# A nanobody against a stramenopile CS domain

The surface this nanobody covers combines a short helix, exposed β-strands and an acidic loop. It belongs to a CS domain-containing protein from Stramenopiles. The structures and binding effects described here all come from computation, so treat them as plausible estimates rather than measurements.

Target sequence: MVATPRFHVTQDAAWVFVHVHVPFVRVSDMEFYVDNVDFTFFCKPYLLKLHFPHEVVDDELAKAVYDPNKENGTIVVHLPKKEPGQEFPDLDIPTSNGVSE

Starting nanobody: QVQLVESGGGLVQAGGSLRLSCAASGATDSLYSVTWFRQAPGKEREFVAAVKWSNGRTTYLPSVKGRFTISRDNAKNTVYLQMSSLKPEDTAVYYCGGVDIIEIRLRRSASYWGQGTQVTVSS

Numbering runs sequentially along each chain, without an antibody scheme. The binder's CDR1 and CDR2 meet the target around its Ser28 and Glu31. CDR3 reaches target Val27 and Phe32 and runs along the target's Asp58–Ala64 stretch. Each variant is made from, and compared with, the parent: the best design so far.

## 1. p.Arg57Ile, p.Ile104Thr, p.Leu106Tyr

The effect of these mutations on predicted target engagement is a large reduction. In the parent, binder Arg57 forms a salt bridge with target Glu31, while binder Ile104 and Leu106 lie against target Phe32. The variant removes that charge and makes both hydrophobic side chains more polar. It has no reliable modelled placement, so no single cause can be assigned.

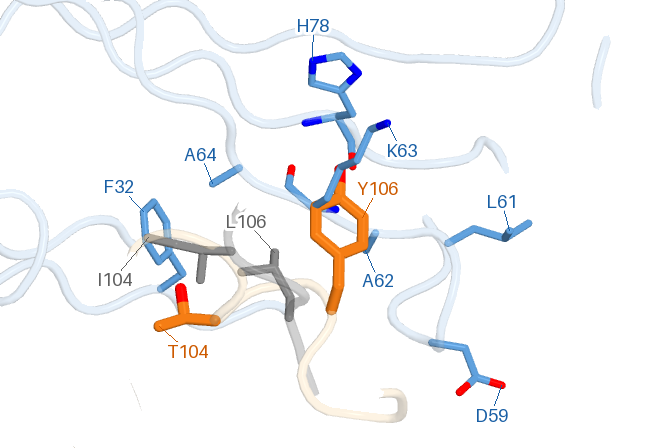
p.Leu106Tyr and p.Ile104Thr overlaid on the parent's pose near target Phe32, Ala62 and Lys63, with old side chains gray, new ones orange and target residues blue. These views use one predicted model apiece and draw its polar contacts as dashes; a bond that most other predictions lack is treated as absent in the text.

## 2. p.Ser109Phe

With p.Ser109Phe, predicted affinity worsens sharply. The small, polar serine in CDR3 rests against target Glu60. A bulky ring may fit poorly beside this acidic loop, though the variant's pose is too uncertain to show it.

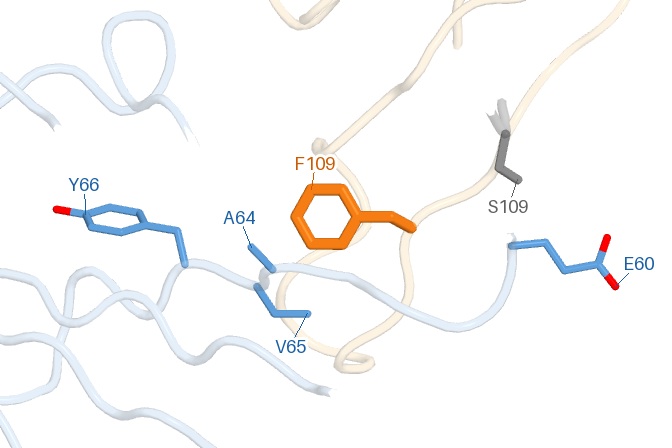
p.Ser109Phe overlaid on the parent's pose, with target Glu60 and Ala64–Tyr66.

## 3. p.Tyr32Arg, p.Ile104Leu, p.Arg107Ile

These mutations leave a much weaker predicted binder. In the parent, binder Tyr32 hydrogen-bonds to the backbone of target Met30, Ile104 contacts target Phe32, and Arg107 pairs with target Asp58. No dependable complex emerges, and any of the changes could be responsible.

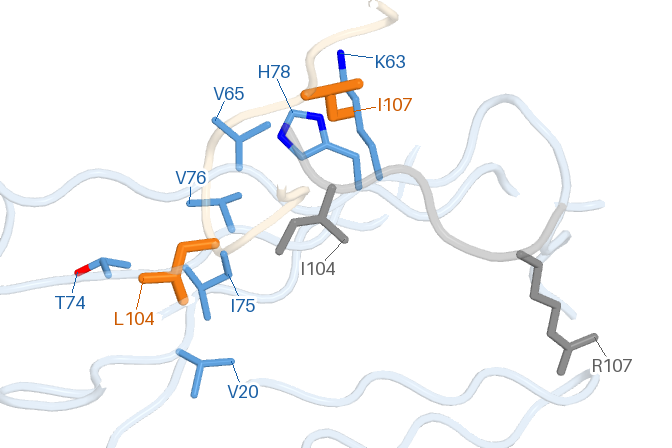
p.Ile104Leu and p.Arg107Ile overlaid on the parent's pose, with target Lys63, Val65 and Thr74–Val76.

## 4. p.Arg108Pro

Predicted engagement improves with p.Arg108Pro, and this variant becomes the parent. Neither side chain makes lasting contact with the target. Elsewhere, binder Asn55 gains a hydrogen bond to target Glu31, while binder Lys52 stops packing against that glutamate. Binder Arg105 now reaches target Lys63 and the Glu60 backbone. Proline restricts backbone rotation, so it may help indirectly by setting the shape of CDR3.

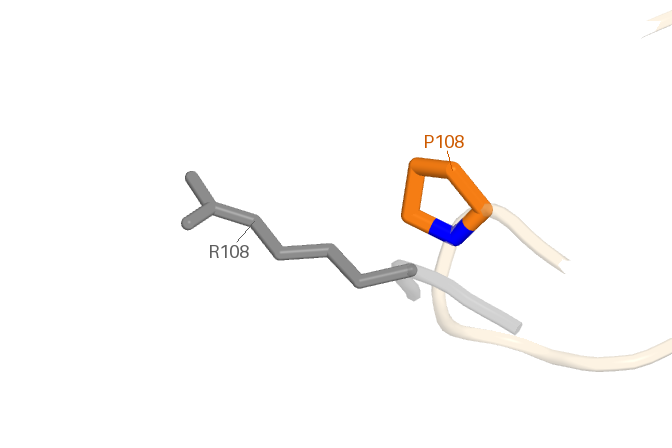
p.Arg108Pro, with no target residue close enough to be drawn.

## 5. p.Ser54Ala, p.Glu103Asp, p.Arg105Glu

Computed affinity falls steeply, and the binder's placement becomes uncertain. Alanine lacks the hydroxyl with which binder Ser54 can bond to the target's Ser28 backbone. Aspartate shortens the binder's reach toward target Lys63, and Glu105 puts negative charge near target Glu60. Each is a plausible cost.

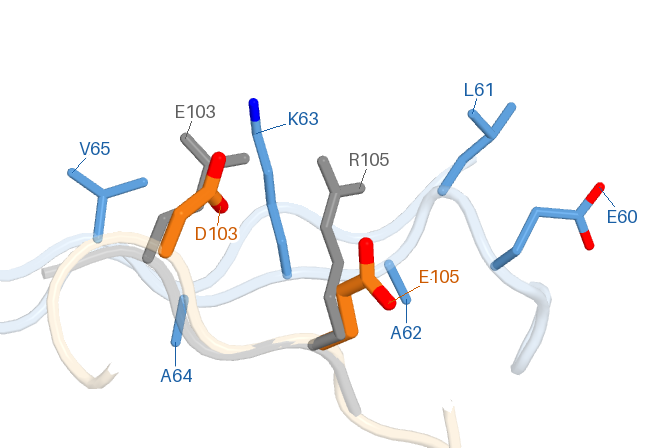
p.Arg105Glu and p.Glu103Asp beside target Glu60–Val65.

## 6. p.Lys52Arg, p.Ile102Tyr

This pair gives a stronger predicted binder, and both mutations are carried forward. In CDR2, Arg52 keeps lysine's hydrogen bonds to the backbone of target Ser28 and Met30 and forms a salt bridge with target Glu31. In CDR3, Tyr102 keeps the backbone bond to target Tyr66 and adds ring packing against target Tyr66 and Pro68. Either gain could matter, and together they appear to outweigh the loss of binder Arg105's contacts.

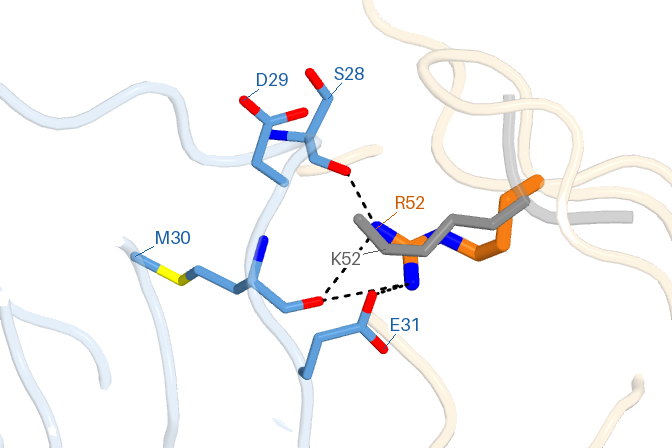
p.Lys52Arg beside target Ser28–Glu31.

## 7. p.Ile101Val, p.Leu106Phe, p.Arg107Leu

The effect on modelled engagement is a reduction. Binder Val101 still meets target Val27 and Ser28. Binder Phe106 reaches further, to target Val34, Val77 and Leu79, but loses the backbone hydrogen bond to target Ala62. Binder Leu107 sits against the target's acidic Asp59 and Glu60, and binder Arg105 approaches the like-charged target Lys63. The broader packing seems not to repay these costs.

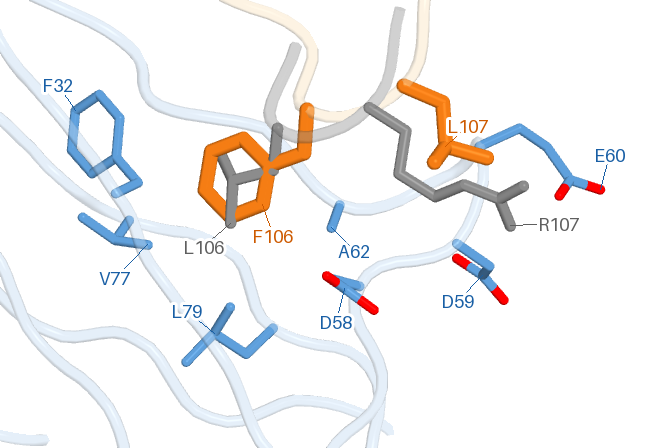
p.Leu106Phe and p.Arg107Leu among target Phe32, Asp58–Glu60, Val77 and Leu79.

## 8. p.Arg107Gly

Predicted affinity is roughly maintained, and the parent stays. Binder Arg107 lies against target Asp58 and Asp59, which glycine only grazes. Binder Leu106 gains contact with target Ala64, and Ser109 with target Glu60, while some packing at the target's helix is lost. The arginine side chain appears dispensable.

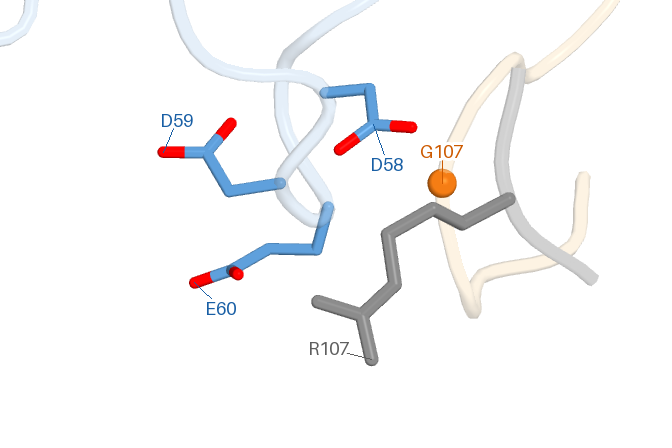
p.Arg107Gly beside target Asp58–Glu60.

## 9. p.Ser54Tyr, p.Arg107Gly, p.Ser111Asp

These mutations make a stronger predicted binder, which becomes the parent. Binder Tyr54 rests on target Ser28, giving up serine's hydrogen bonds to target Ser28 and Asp29. Gly107 brings the same gains at binder Leu106 and Ser109 as before, and Asp111 has no persistent target contact. Since glycine alone is neutral, the benefit probably involves Tyr54 or Asp111, but the contacts do not settle which.

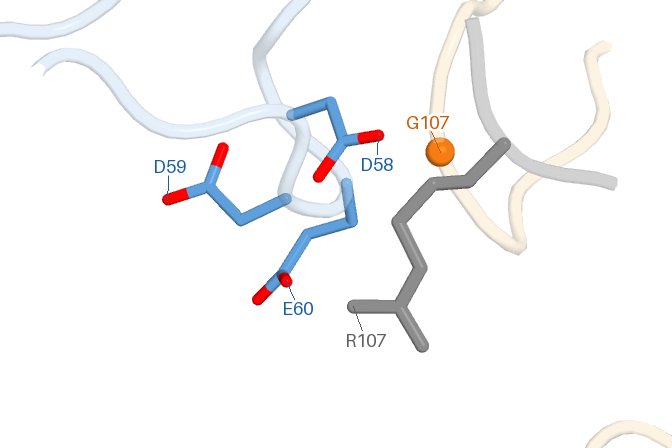
p.Arg107Gly, with target Asp58, Asp59 and Glu60.

## 10. p.Arg52Lys, p.Glu103Asn, p.Pro108Gly

Predicted engagement is greatly reduced. Binder Lys52 reproduces arginine's bonds, making it the less likely cause. Neutral Asn103 loses the salt bridge to target Lys63, and Gly108 may loosen CDR3, whose Leu106 loses contact with target Ala64.

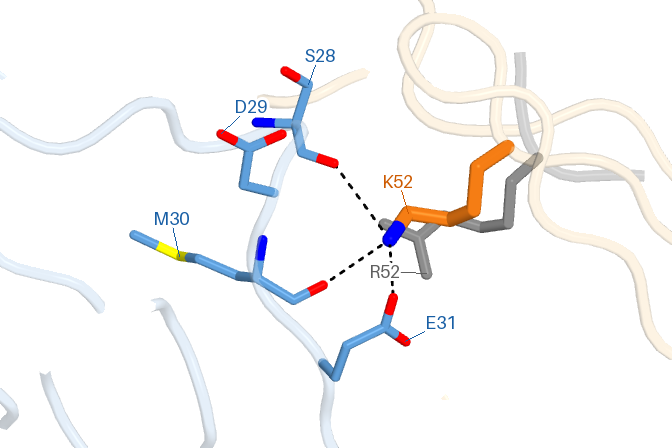
p.Arg52Lys beside target Ser28–Glu31.

## 11. p.Ser109Arg

With p.Ser109Arg, expected affinity drops markedly. Arginine contacts target Glu60, as serine does, but forms no salt bridge despite the opposite charges. Binder Tyr102 also loses target Pro68. The contacts hardly explain so large a drop, although the phenylalanine result likewise suggests a poor tolerance for bulk here.

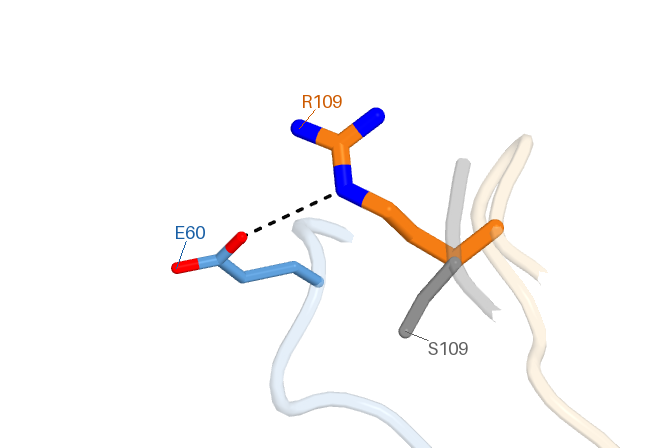
p.Ser109Arg beside target Glu60.

## 12. p.Tyr32Trp, p.Leu106Pro, p.Ser109Gly

This combination leaves a far weaker predicted binder with no trustworthy pose. Tryptophan lacks the hydroxyl suited to the target's Met30 backbone, and glycine removes the side chain that meets target Glu60. Proline has no amide hydrogen and could disrupt backbone pairing with target Ala62.

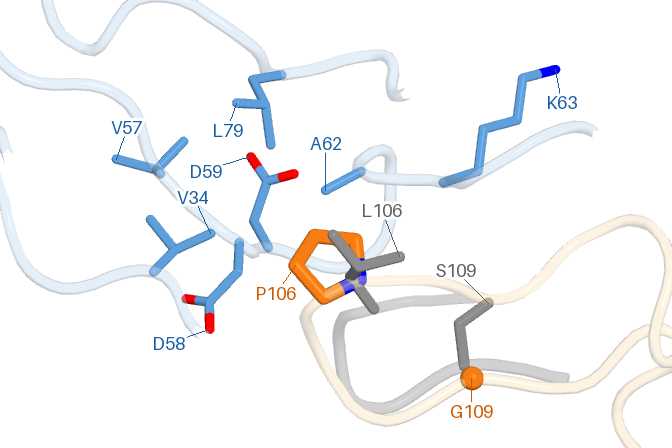
p.Leu106Pro and p.Ser109Gly overlaid on the parent's pose, with target Asp58, Asp59, Ala62 and Lys63.

## 13. p.Leu106Gly, p.Gly107Leu

Modelled engagement declines greatly. Binder Gly106 keeps the backbone bond to target Ala62 but loses leucine's packing on target Phe32 and Ala62–Ala64. Binder Ile104 also shifts from target Phe32 to Met30. The new Leu107 meets the target's charged Asp59, probably a poor substitute for that hydrophobic contact.

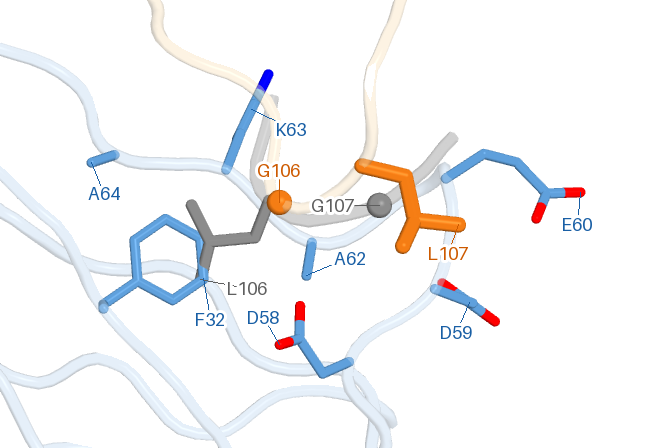
p.Leu106Gly and p.Gly107Leu near target Phe32, Asp58–Glu60 and Ala62–Ala64.

## 14. p.Arg52Tyr, p.Tyr102Met

Computed affinity worsens substantially. Binder Tyr52 keeps none of arginine's bonds to target Ser28, Met30 and Glu31. Binder Met102 only brushes the target strand, losing the backbone bond to target Tyr66 and the packing on Tyr66 and Pro68. Both losses plausibly contribute.

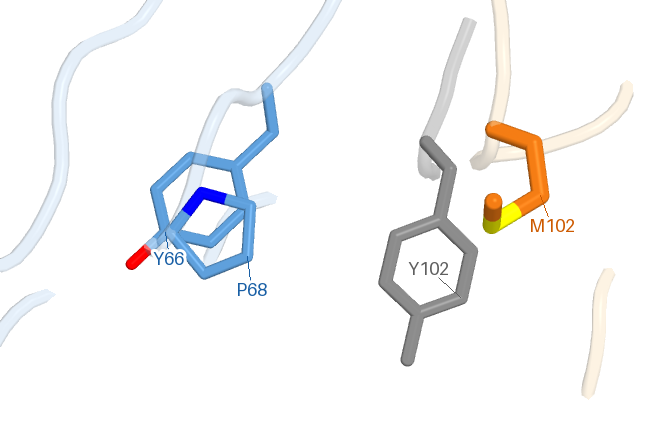
p.Tyr102Met beside target Tyr66 and Pro68.

## 15. p.Tyr32Ala

On its own, p.Tyr32Ala yields a much weaker predicted binder that cannot be placed reliably. Alanine offers neither a ring to lie against target Ser28 nor a hydroxyl for the target's Met30 backbone. This isolates the binder's CDR1 tyrosine as a likely anchor.

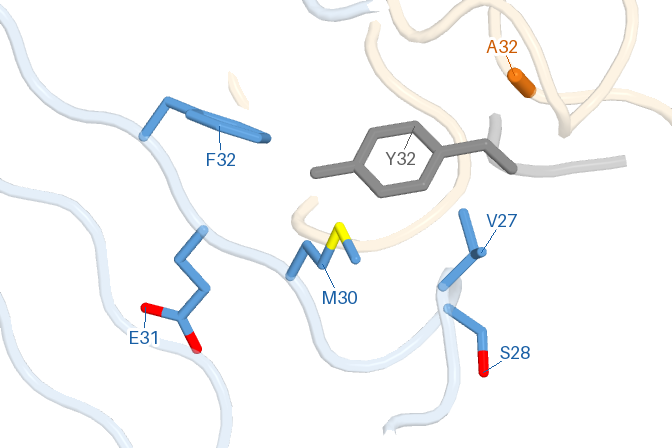
p.Tyr32Ala beside target Val27, Ser28 and Met30–Phe32.

## 16. p.Arg52Tyr, p.Tyr54Thr, p.Ile104Tyr

Predicted engagement falls far below the parent's, and the pose is unresolved. The binder loses Arg52's charge beside target Glu31 and Tyr54's ring on target Ser28. Tyrosine at binder position 104 may also crowd target Phe32. Their separate effects are unknown.

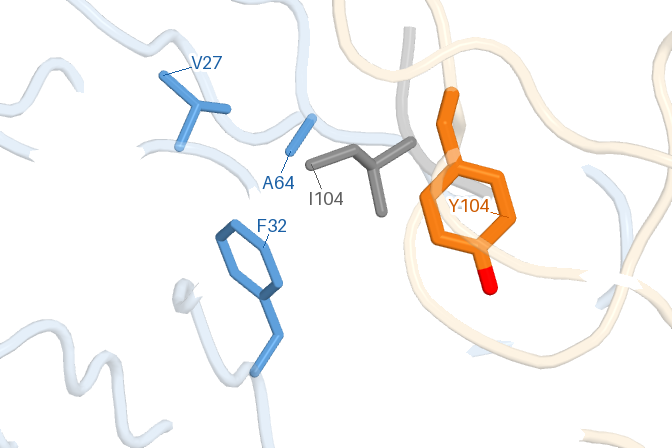
p.Ile104Tyr overlaid on the parent's pose, with target Val27, Phe32 and Ala64.

## 17. p.Gly107Met

With p.Gly107Met, predicted affinity suffers badly. Methionine presses against target Asp58 and Asp59, while binder Leu106 loses target Ala64 and Ser109 loses target Glu60. Size alone is an unlikely explanation, since arginine does as well as glycine in variant 8. More probably, a nonpolar side chain suits these carboxylates poorly.

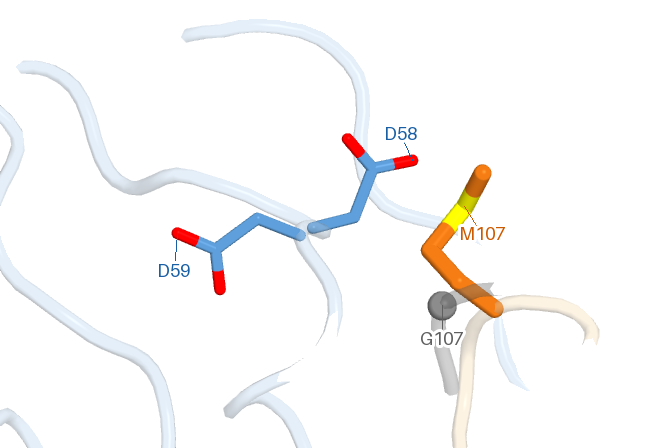
p.Gly107Met beside target Asp58 and Asp59.

## 18. p.Tyr54Leu, p.Ile101Phe, p.Leu106Glu

The result is a far weaker predicted binder with no settled placement. Binder positions 54 and 101 both change shape against the target's helix, which they contact in the parent. Glu106 brings charge to the hydrophobic site at target Phe32, a likely but unisolated penalty.

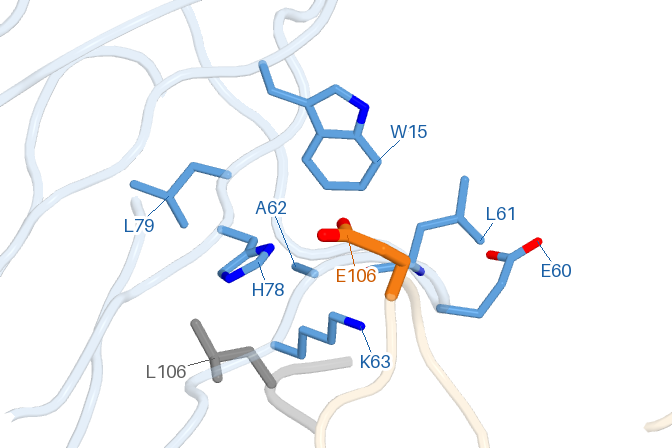
p.Leu106Glu overlaid on the parent's pose, with target Glu60–Lys63 and Leu79.

## 19. p.Leu106Phe

The effect of p.Leu106Phe on predicted engagement is a large reduction. Phenylalanine keeps leucine's contacts, including the backbone bond to target Ala62, and adds target Val77. The contacts do not explain the loss, though the ring may fit less comfortably than leucine.

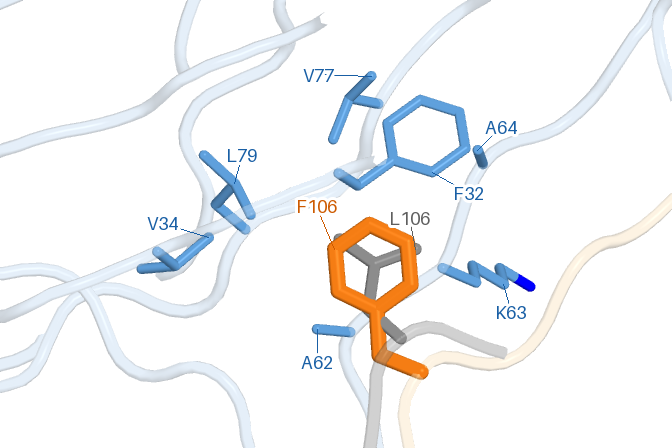
p.Leu106Phe among target Phe32, Val34, Ala62–Ala64, Val77 and Leu79.

## What this target wants

The best design is variant 9, predicted to bind far better than the start through a confidently modelled interface. It carries p.Lys52Arg, p.Ser54Tyr, p.Ile102Tyr, p.Arg107Gly, p.Arg108Pro and p.Ser111Asp.

Final nanobody: QVQLVESGGGLVQAGGSLRLSCAASGATDSLYSVTWFRQAPGKEREFVAAVRWYNGRTTYLPSVKGRFTISRDNAKNTVYLQMSSLKPEDTAVYYCGGVDIYEIRLGPSADYWGQGTQVTVSS

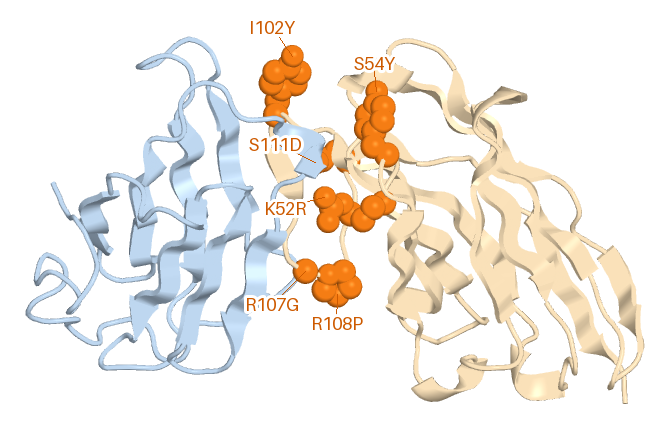
The final complex, with the target pale blue, the binder pale orange and side chains that differ from the start as orange spheres.

Around the target's helix, the predictions favor binder Tyr32 bonded to the Met30 backbone, Ile101 and Tyr54 packed on the helix, and positive side chains at binder positions 52 and 57 facing target Glu31.

Along the target's strand, they favor a CDR3 whose positions 102, 104 and 106 pair backbone to backbone with target Tyr66, Ala64 and Ala62. Binder Tyr102 covers target Tyr66 and Pro68, Glu103 complements target Lys63, and the aliphatic Ile104 and Leu106 cover target Phe32. Beside the acidic loop, they favor glycine or arginine at binder position 107, proline at 108 and a small serine at 109.

Single mutations give the clearest predicted warnings: avoid truncating binder Tyr32, or placing phenylalanine at 106, methionine at 107 or bulky side chains at 109. The other preferences rest mainly on modelled contacts and combined mutations, so hold them more loosely.